Interviewer: The target is a YigZ family protein from Lactobacillaceae: MQTHYIALAQNGTHELIIKKSRFICYLQRLQTEAEAVAVIDQIKKSERKANHHCHAYLLGDDDAIQHASDDGEPSGTAGVPMLDVLKRQHLHNTIAVTTRYFGGIKLGAGGLIRAYTNSVAQGITALGLVQGELRQELTISLDYAQQGRFEYFLQQQNLTIVTTDYGVKINLTILVPEADLTATQQKIIDFLAGQTQLKPGQQRYLETPYTPGTSD

The starting minibinder is: MKKSLEEQAREIVKYRKKLYKNVDISPKDLFDFFKYILKELFPELPKEIIIKVLKEQYTKEELEEIFSQ

Modelled complex:
């Protein structure tokens, strides 16, 4: 099971204008190749007067499916540059479609590579990224009198509450990194002076904002 | 000892090409992309040297496909 991934925070478009040409990049998370085909077809229909609808997509945790198309641009100037951005950003299960309206000024091969590269890169920046990390659910029982103090404690530990259930006792469910589970349980037992029941649940991904750091 | 520009270009192509293992894209598209990248990064290298460096990273079968157009 994959423990960490990077993904788009949201789907959307971004427009870049270079020498009067418009480059409109649509970025979306993917689950299937059928979705990729549908996205490409829809954009070709909605932007039918555009000169080019170049695309790149990655699908599968190991990028088992990788596609790129120049859609009439010179060989190696559009689809591959777009795919290169997705791969270098580790942006799996994602499609980019850049629609170009020619503005009358030729850019040359280098200019096209930079334009298509930037259309995807700036689109990613505008839409934002999240990182997904595998977490263990942990349900904690406590008395109502302890709620405020305990929730503050969880905040100070950077532990996210995903569910609060009110019954005879309060049941809080938090997400804990698996490597920290034992230590976190002990801290909670200590804080509540042993007056708690802890119940591990299912694993799920927690998505949090991701800012690309310096990479090699 | 300082690496030559040719050797630096060779290392860049080798590293980047590994990122495209098992892709469903035209070998020519990928080759031409790397050619443009090397031209931009190493403007002092003759075109013939850039092409030589690139060819070293491809099989004969791939090269036949790339240059058969």
């Amino acid at each position: 099971m994959q423990t960490h991934y990077i993904a788009l925070a949201q789907n959307g478009t971004h427009e870049l204008i270079i020498k009067k040409s418009r480059f409109i990049c649509y970025l979306q998370r993917l689950q299937t190749e059928a979705e990729a085909v549908a996205v490409i077809d829809q954009i070709k229909k909605s932007e039918r007067k555009a000169n080019h609808h170049c695309h790149a997509y990655l699908l599968g945790d190991d990028d088992a499916i990788q596609h790129a198309s120049d859609d009439g641009e010179p060989s190696g100037t559009a689809g591959v540059p777009m795919l290169d951005v997705l791969k270098r950003q580790h942006l799996h299960n994602t499609i980019a479609v850049t629609t170009r309206y020619f503005g009358g000024i030729k850019l040359g091969a280098g200019g096209l590579i930079r334009a298509y590269t930037n259309s995807v890169a700036q689109g990613i920046t505008a839409l934002g990224l999240v990182q997904g990390e595998l977490r263990q659910e942990l349900t904690i029982s406590l008395d109502y009198a302890q709620q405020g103090r305990f929730e503050y404690f969880l905040q100070q530990q950077n532990l996210t509450i995903v569910t609060t259930d009110y019954g005879v006792k309060i049941n809080l469910t938090i997400l804990v990194p698996e490597a920290d589970l034992t230590a976190t349980q002990q801290k909670i037992i200590d804080f509540l002076a042993g007056q708690t029941q802890l119940k591990p649940g299912q694993q799920r991904y927690l998505e949090t904002p991701y800012t690309p750091g310096t990479s090699d | 000892m300082k690496k030559s520009l040719e050797e630096q270009a060779r290392e860049i192509v080798k590293y980047r090409k590994k990122l495209y293992k098992n892709v469903d894209i035209s070998p020519k598209d990928l080759f031409d992309f790397f050619k443009y990248i090397l031209k931009e990064l190493f403007p002092e290298l003759p075109k013939e040297i850039i092409i030589k460096v690139l060819k070293e990273q491809y099989t004969k079968e791939e090269l036949e496909e790339i240059f058969s157009q």

Designer: Every structure and binding outcome here comes from computation, and none from experiment.

Interviewer: The first design is I49L, in the binder's third helix, where I49 has no lasting contact with the target. What happens?

Designer: It is predicted to be tolerated. L49 stays clear of the target too, so the swap probably goes unnoticed at the interface. We keep the starting design.

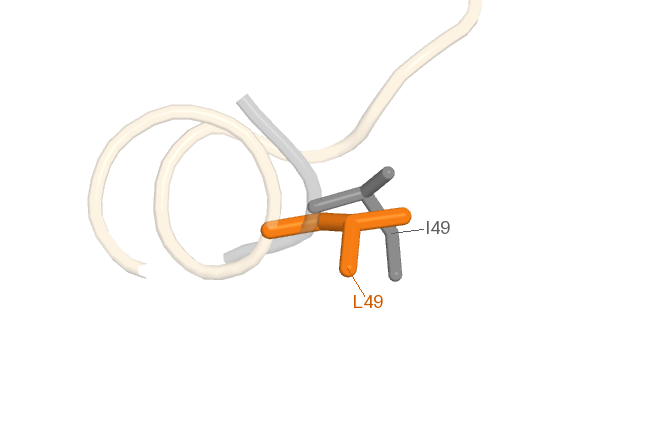
I49L, with no target residue near enough to draw; close-ups show old side chains in gray, new ones in orange and target residues in blue. Dashes in these pictures mark polar contacts in a single prediction; a bond that most other predictions lack is treated as absent in the text.

Interviewer: What about Y20L? In the first helix, Y20 rests against target L83 and K87 and hydrogen-bonds to target D84.

Designer: Predicted affinity falls, and the substitution is dropped. The binder cannot be placed reliably, but I suspect leucine covers this stretch of target helix less well than a broad ring.

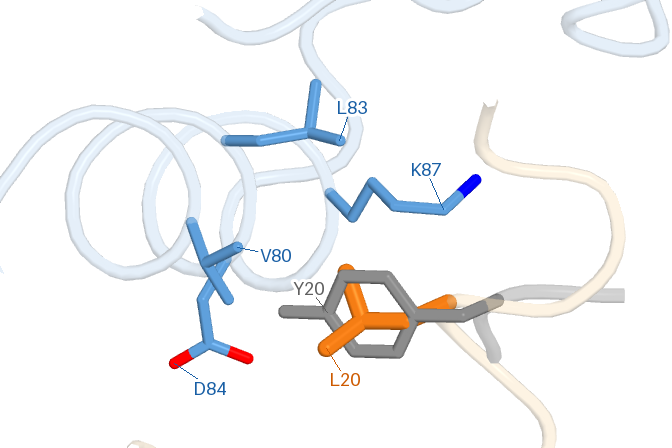
Y20L beside target V80, L83, D84 and K87.

Interviewer: Take Y20F/D32N/F33Y. Besides that tyrosine, it changes two second-helix residues: D32, hydrogen-bonded to target S75, and F33, lying against target G76, V80, P81 and D84.

Designer: This is predicted to be advantageous and becomes the current lead. F20 gives up the bond to target D84 but touches it and reaches V80. Y33 now hydrogen-bonds to D84 and adds target I113, while N32 keeps the S75 bond. Moving the hydroxyl may satisfy the aspartate while improving nonpolar contact, though no single substitution can take the credit.

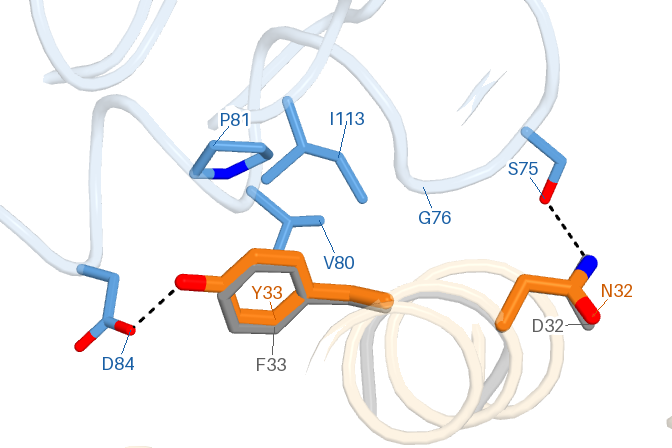
F33Y and D32N with target S75, G76, V80, P81, D84 and I113.

Interviewer: And F20Q/V23N? F20 covers target V80, L83, D84 and K87, and V23, in the following loop, meets target Q66.

Designer: Predicted affinity falls steeply, so the current lead stands. No dependable binding arrangement emerges. Both substitutions put polar amides in place of hydrophobic groups, which plausibly weakens the packing.

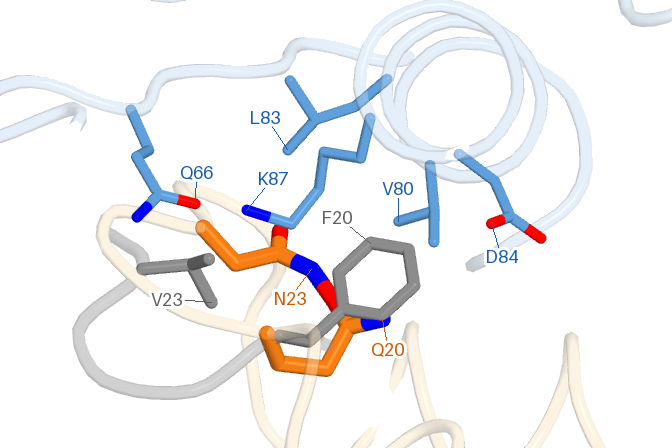
F20Q and V23N overlaid on the earlier pose, with target Q66, V80, L83, D84 and K87.

Interviewer: In the second helix, D29 hydrogen-bonds to target S75 and sits close to target D70. How does D29S fare?

Designer: Predicted affinity rises, making this the current lead. S29 hydrogen-bonds to target D70 and the backbone of G76. The likely reason is that a small hydroxyl turns repulsion between two carboxylates into a partnership. Nearby, binder N32 shifts its bond to the backbone of target S75.

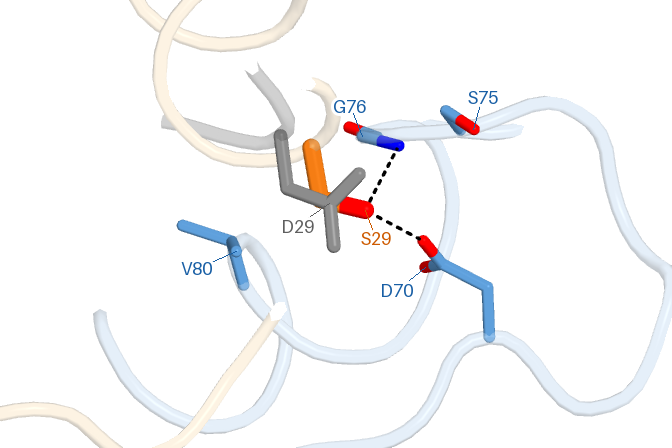
D29S with target D70, S75, G76 and V80.

Interviewer: How about F20K/D24L? F20 lies on the target helix around L83. Loop residue D24 pairs its backbone with target Q66 and A68 and hydrogen-bonds to H67.

Designer: It is predicted to be severely damaging, and we discard it. L24 keeps the backbone pairing but loses the bond to target H67. K20 leaves the helix for target D62, and binder L19 loses its bond to target K87. Vacating the ring's patch may be the main cost, though that isn't isolated.

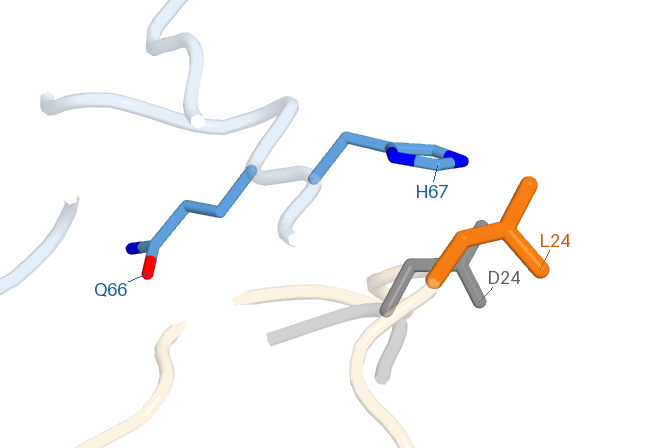
D24L beside target Q66 and H67.

Interviewer: R16H/F20M/D24E changes those same positions, plus R16, a first-helix residue that forms a salt bridge with target D84 near the like-charged R88. What is the result?

Designer: Predicted affinity falls, and the current lead stays. H16 hydrogen-bonds to target R88 but forfeits the salt bridge. M20 touches target D84 and K87 while missing V80 and L83, and E24 keeps the backbone pairing without the H67 bond. Those losses apparently outweigh the gains, which include a salt bridge from binder E40 to target R114.

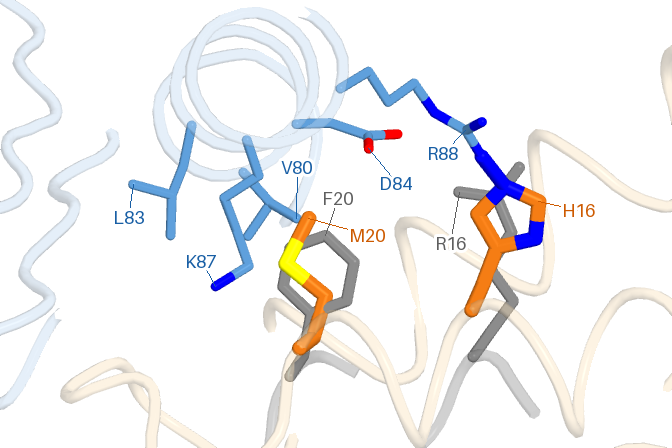
F20M and R16H with target V80, L83, D84, K87 and R88.

Interviewer: Consider L19M/V23R/Y33R. L19 has a backbone hydrogen bond to target K87, V23 touches target Q66 and L83, and Y33 spans target V80, P81, D84 and I113.

Designer: The prediction is a large loss of affinity, so none is kept. The complex is too uncertain to read contacts from. Arginines probably suit these largely nonpolar spots poorly, since burying charge is costly.

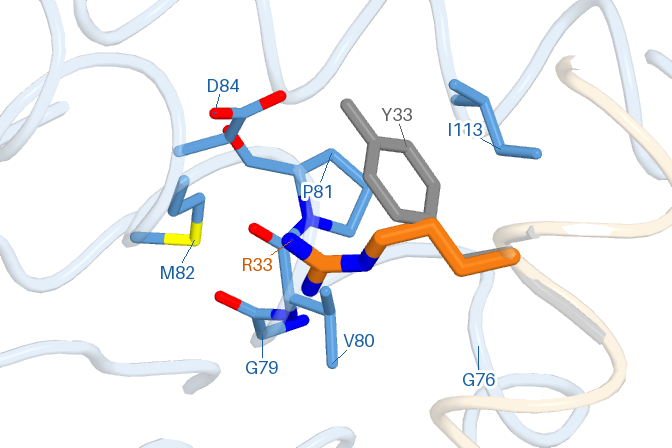
Y33R superimposed on the earlier pose, with target G76, G79, V80, P81, M82, D84 and I113.

Interviewer: What of L30F/N32M/E40D, all in the second helix? L30 touches target V80, N32 bonds to the target's S75 backbone, and E40 has no persistent partner in the current lead.

Designer: That is predicted to be damaging and is set aside. F30 still meets target V80, M32 only grazes S75, and D40 stays unengaged. Binder S29 also loses its bonds to target D70 and G76, so the extra bulk may disturb this polar network.

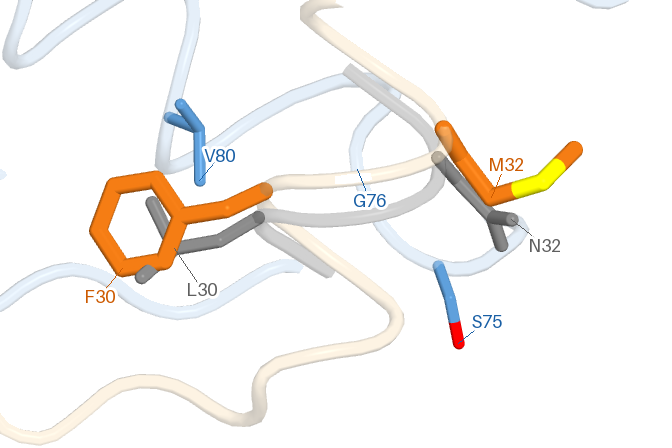
L30F and N32M with target S75, G76 and V80.

Interviewer: And L19K/N22G/S26P? L19 has its backbone bond to target K87. In the loop, N22 just brushes target Q66, and S26 makes no regular contact.

Designer: Predicted affinity is essentially unchanged, as is the current lead. K19 preserves the bond, neither G22 nor P26 engages the target, and some bonds around target S75 rearrange. These side chains seem to contribute little.

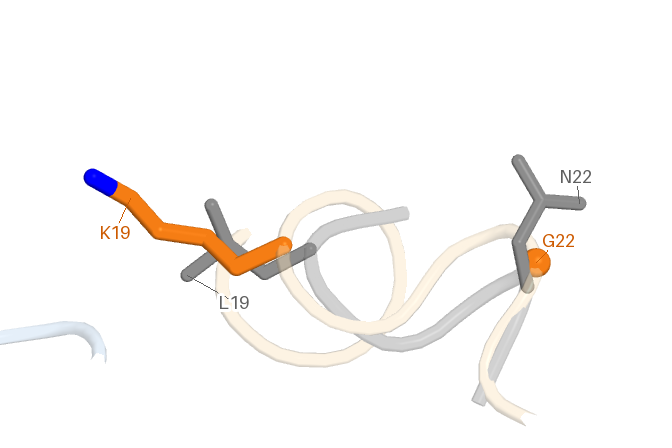
L19K and N22G, with no target residue close enough to show.

Interviewer: R16N/S29W replaces the salt bridge partner of target D84 and the serine bonded to target D70 and G76. How does it do?

Designer: Predicted affinity drops sharply, and we leave it behind. There is no trustworthy placement to inspect. Asparagine cannot form the salt bridge, and tryptophan is probably too large for the serine's niche, so either could be responsible.

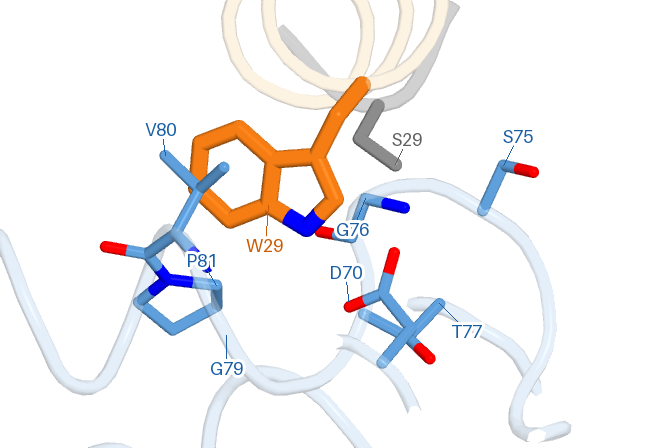
S29W laid over the earlier pose, with target D70, S75, G76, T77, G79, V80 and P81.

Interviewer: What about L5A, early in the first helix, where the leucine has no stable target contact?

Designer: It is predicted to be tolerated, without displacing the current lead. A5 is also off the interface, and alanine suits helices, which may explain the indifference.

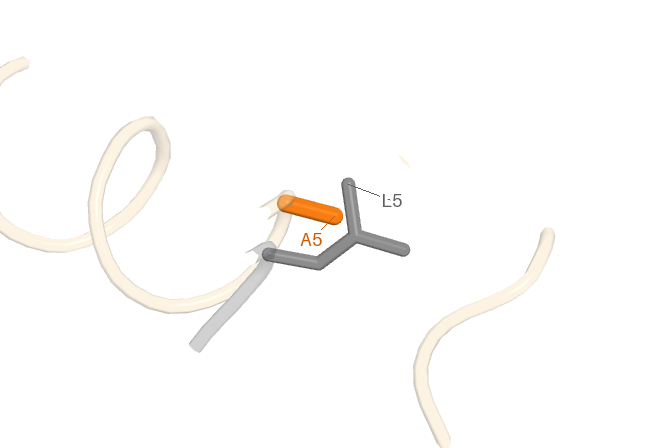
L5A, with no target residue within drawing range.

Interviewer: F20L/D24P/Y33L changes both rings around target V80 and D84, and the residue paired with the target strand at Q66 and A68. What follows?

Designer: The design is predicted to be very damaging and goes no further. Its docking is unresolved. Leucines offer less surface than the rings, and proline lacks the backbone NH used in strand pairing, so several anchors may weaken together.

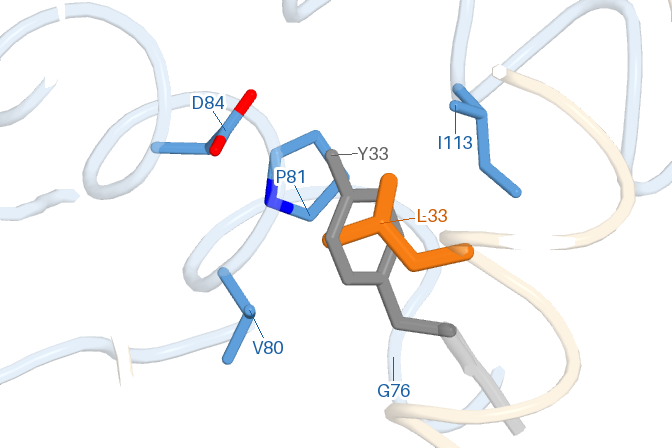
Y33L with target G76, V80, P81, D84 and I113.

Interviewer: Then I25F/N32L? In the loop, I25 nestles against target A68 and V80, while N32 bonds to the target's S75 backbone.

Designer: Predicted affinity falls a long way, so we retain the current lead. F25 touches the same residues, L32 meets target S75 without the hydrogen bond, and binder S29 loses its bond to target G76. Crowding may contribute, but the contacts don't fully explain so large a drop.

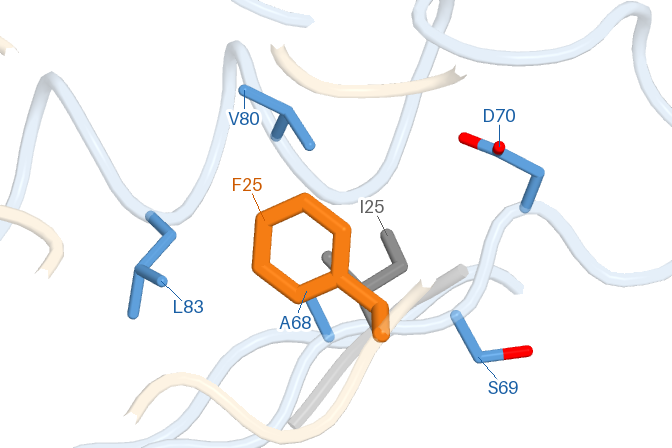
I25F with target A68, S69, D70, V80 and L83.

Interviewer: What does F20W do alone, where phenylalanine covers target V80, L83, D84 and K87?

Designer: Predicted affinity holds about level, and F20 stays. W20 covers the same residues, although binder L30 loses touch with target V80. This patch appears to accept a larger ring without rewarding it.

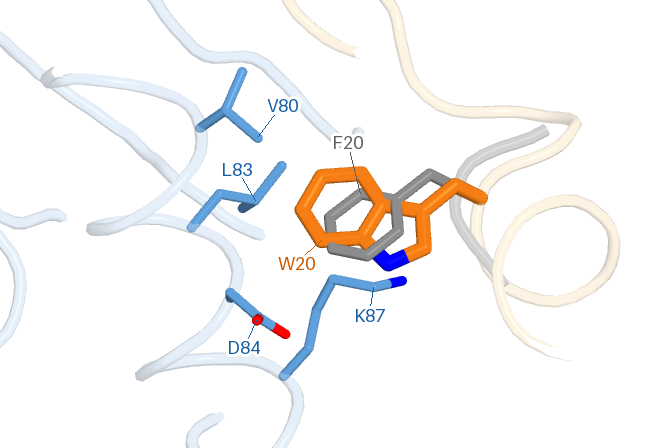
F20W against target V80, L83, D84 and K87.

Interviewer: And R16P/L30A/Y36N? R16 pairs with target D84, L30 touches target V80, and Y36, in the second helix, leans on target G110 and I113.

Designer: A steep fall in predicted affinity rules it out. The binder finds no convincing position. Proline removes the charge and may distort the first helix, while the other substitutions shrink the packing surface. Their shares can't be separated.

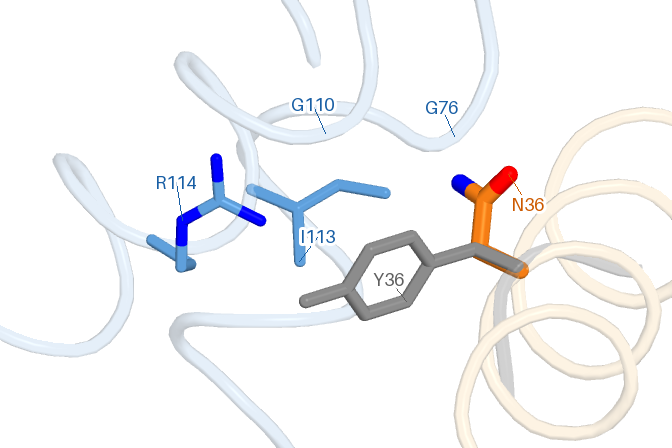
Y36N mapped onto the earlier pose, with target G76, G110, I113 and R114.

Interviewer: How does R16P/F20Y/E40I fare? It changes the salt bridge to target D84, the ring over target L83, and the unpartnered E40.

Designer: It is predicted to be highly damaging and is not adopted. Again the binding geometry is uncertain. Tyrosine at binder position 20 was compatible with the starting complex, so I suspect the proline, without proof.

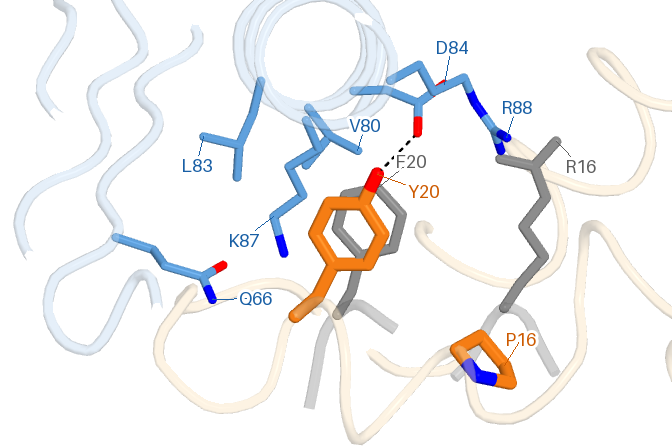
F20Y and R16P with target Q66, V80, L83, D84, K87 and R88.

Interviewer: What about I25S/K39E? I25 lies against target A68 and V80, and K39, in the second helix, has no consistent target contact.

Designer: Predicted affinity rises, and this becomes the current lead. S25 still touches target A68 and now hydrogen-bonds to its backbone, though it gives up V80 and binder F20 loses target L83. A small polar group may secure the strand edge better. E39 makes no lasting contact, but its charge reversal could also contribute.

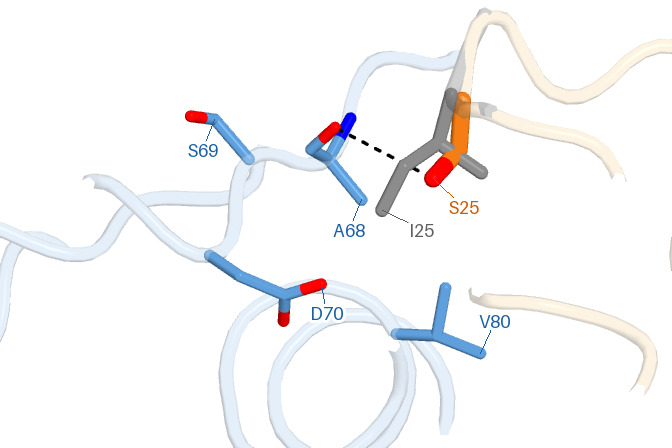
I25S with target A68, S69, D70 and V80.

Interviewer: Which design is best overall?

Designer: That one, which carries Y20F/I25S/D29S/D32N/F33Y/K39E relative to the start. Its predicted affinity is far higher, and its interface is modelled with confidence: MKKSLEEQAREIVKYRKKLFKNVDSSPKSLFNYFKYILEELFPELPKEIIIKVLKEQYTKEELEEIFSQ

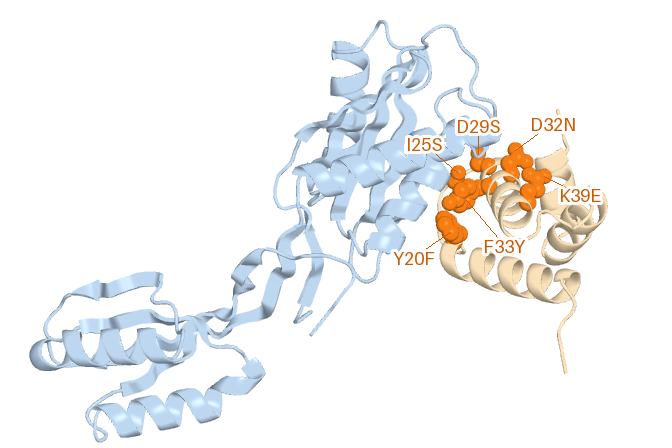
The whole final complex, with the target pale blue, the binder pale orange and side chains that differ from the start as orange spheres.

Interviewer: What does this target want from a binder?

Designer: The predictions favor aromatic rings on the target helix running from V80 to K87: phenylalanine or tryptophan at binder position 20, and tyrosine at 33, whose hydroxyl reaches target D84. In the best design, binder R16 also pairs with D84, V23 and L30 add nonpolar contact, and Y36 covers target G110 and I113.

Along the target strand and neighboring loop, they favor hydrogen bonding from compact side chains. Binder D24 pairs with target Q66 and A68 and bonds to H67, S25 bonds to A68, S29 to D70 and G76, and N32 to S75.

They disfavor an acid at binder position 29, facing target D70, and leucine at 20. Judging from combined substitutions only, they also argue against other nonaromatic residues at 20 or 33, bulky hydrophobic groups at 25, 29 or 32, and proline at 16 or 24.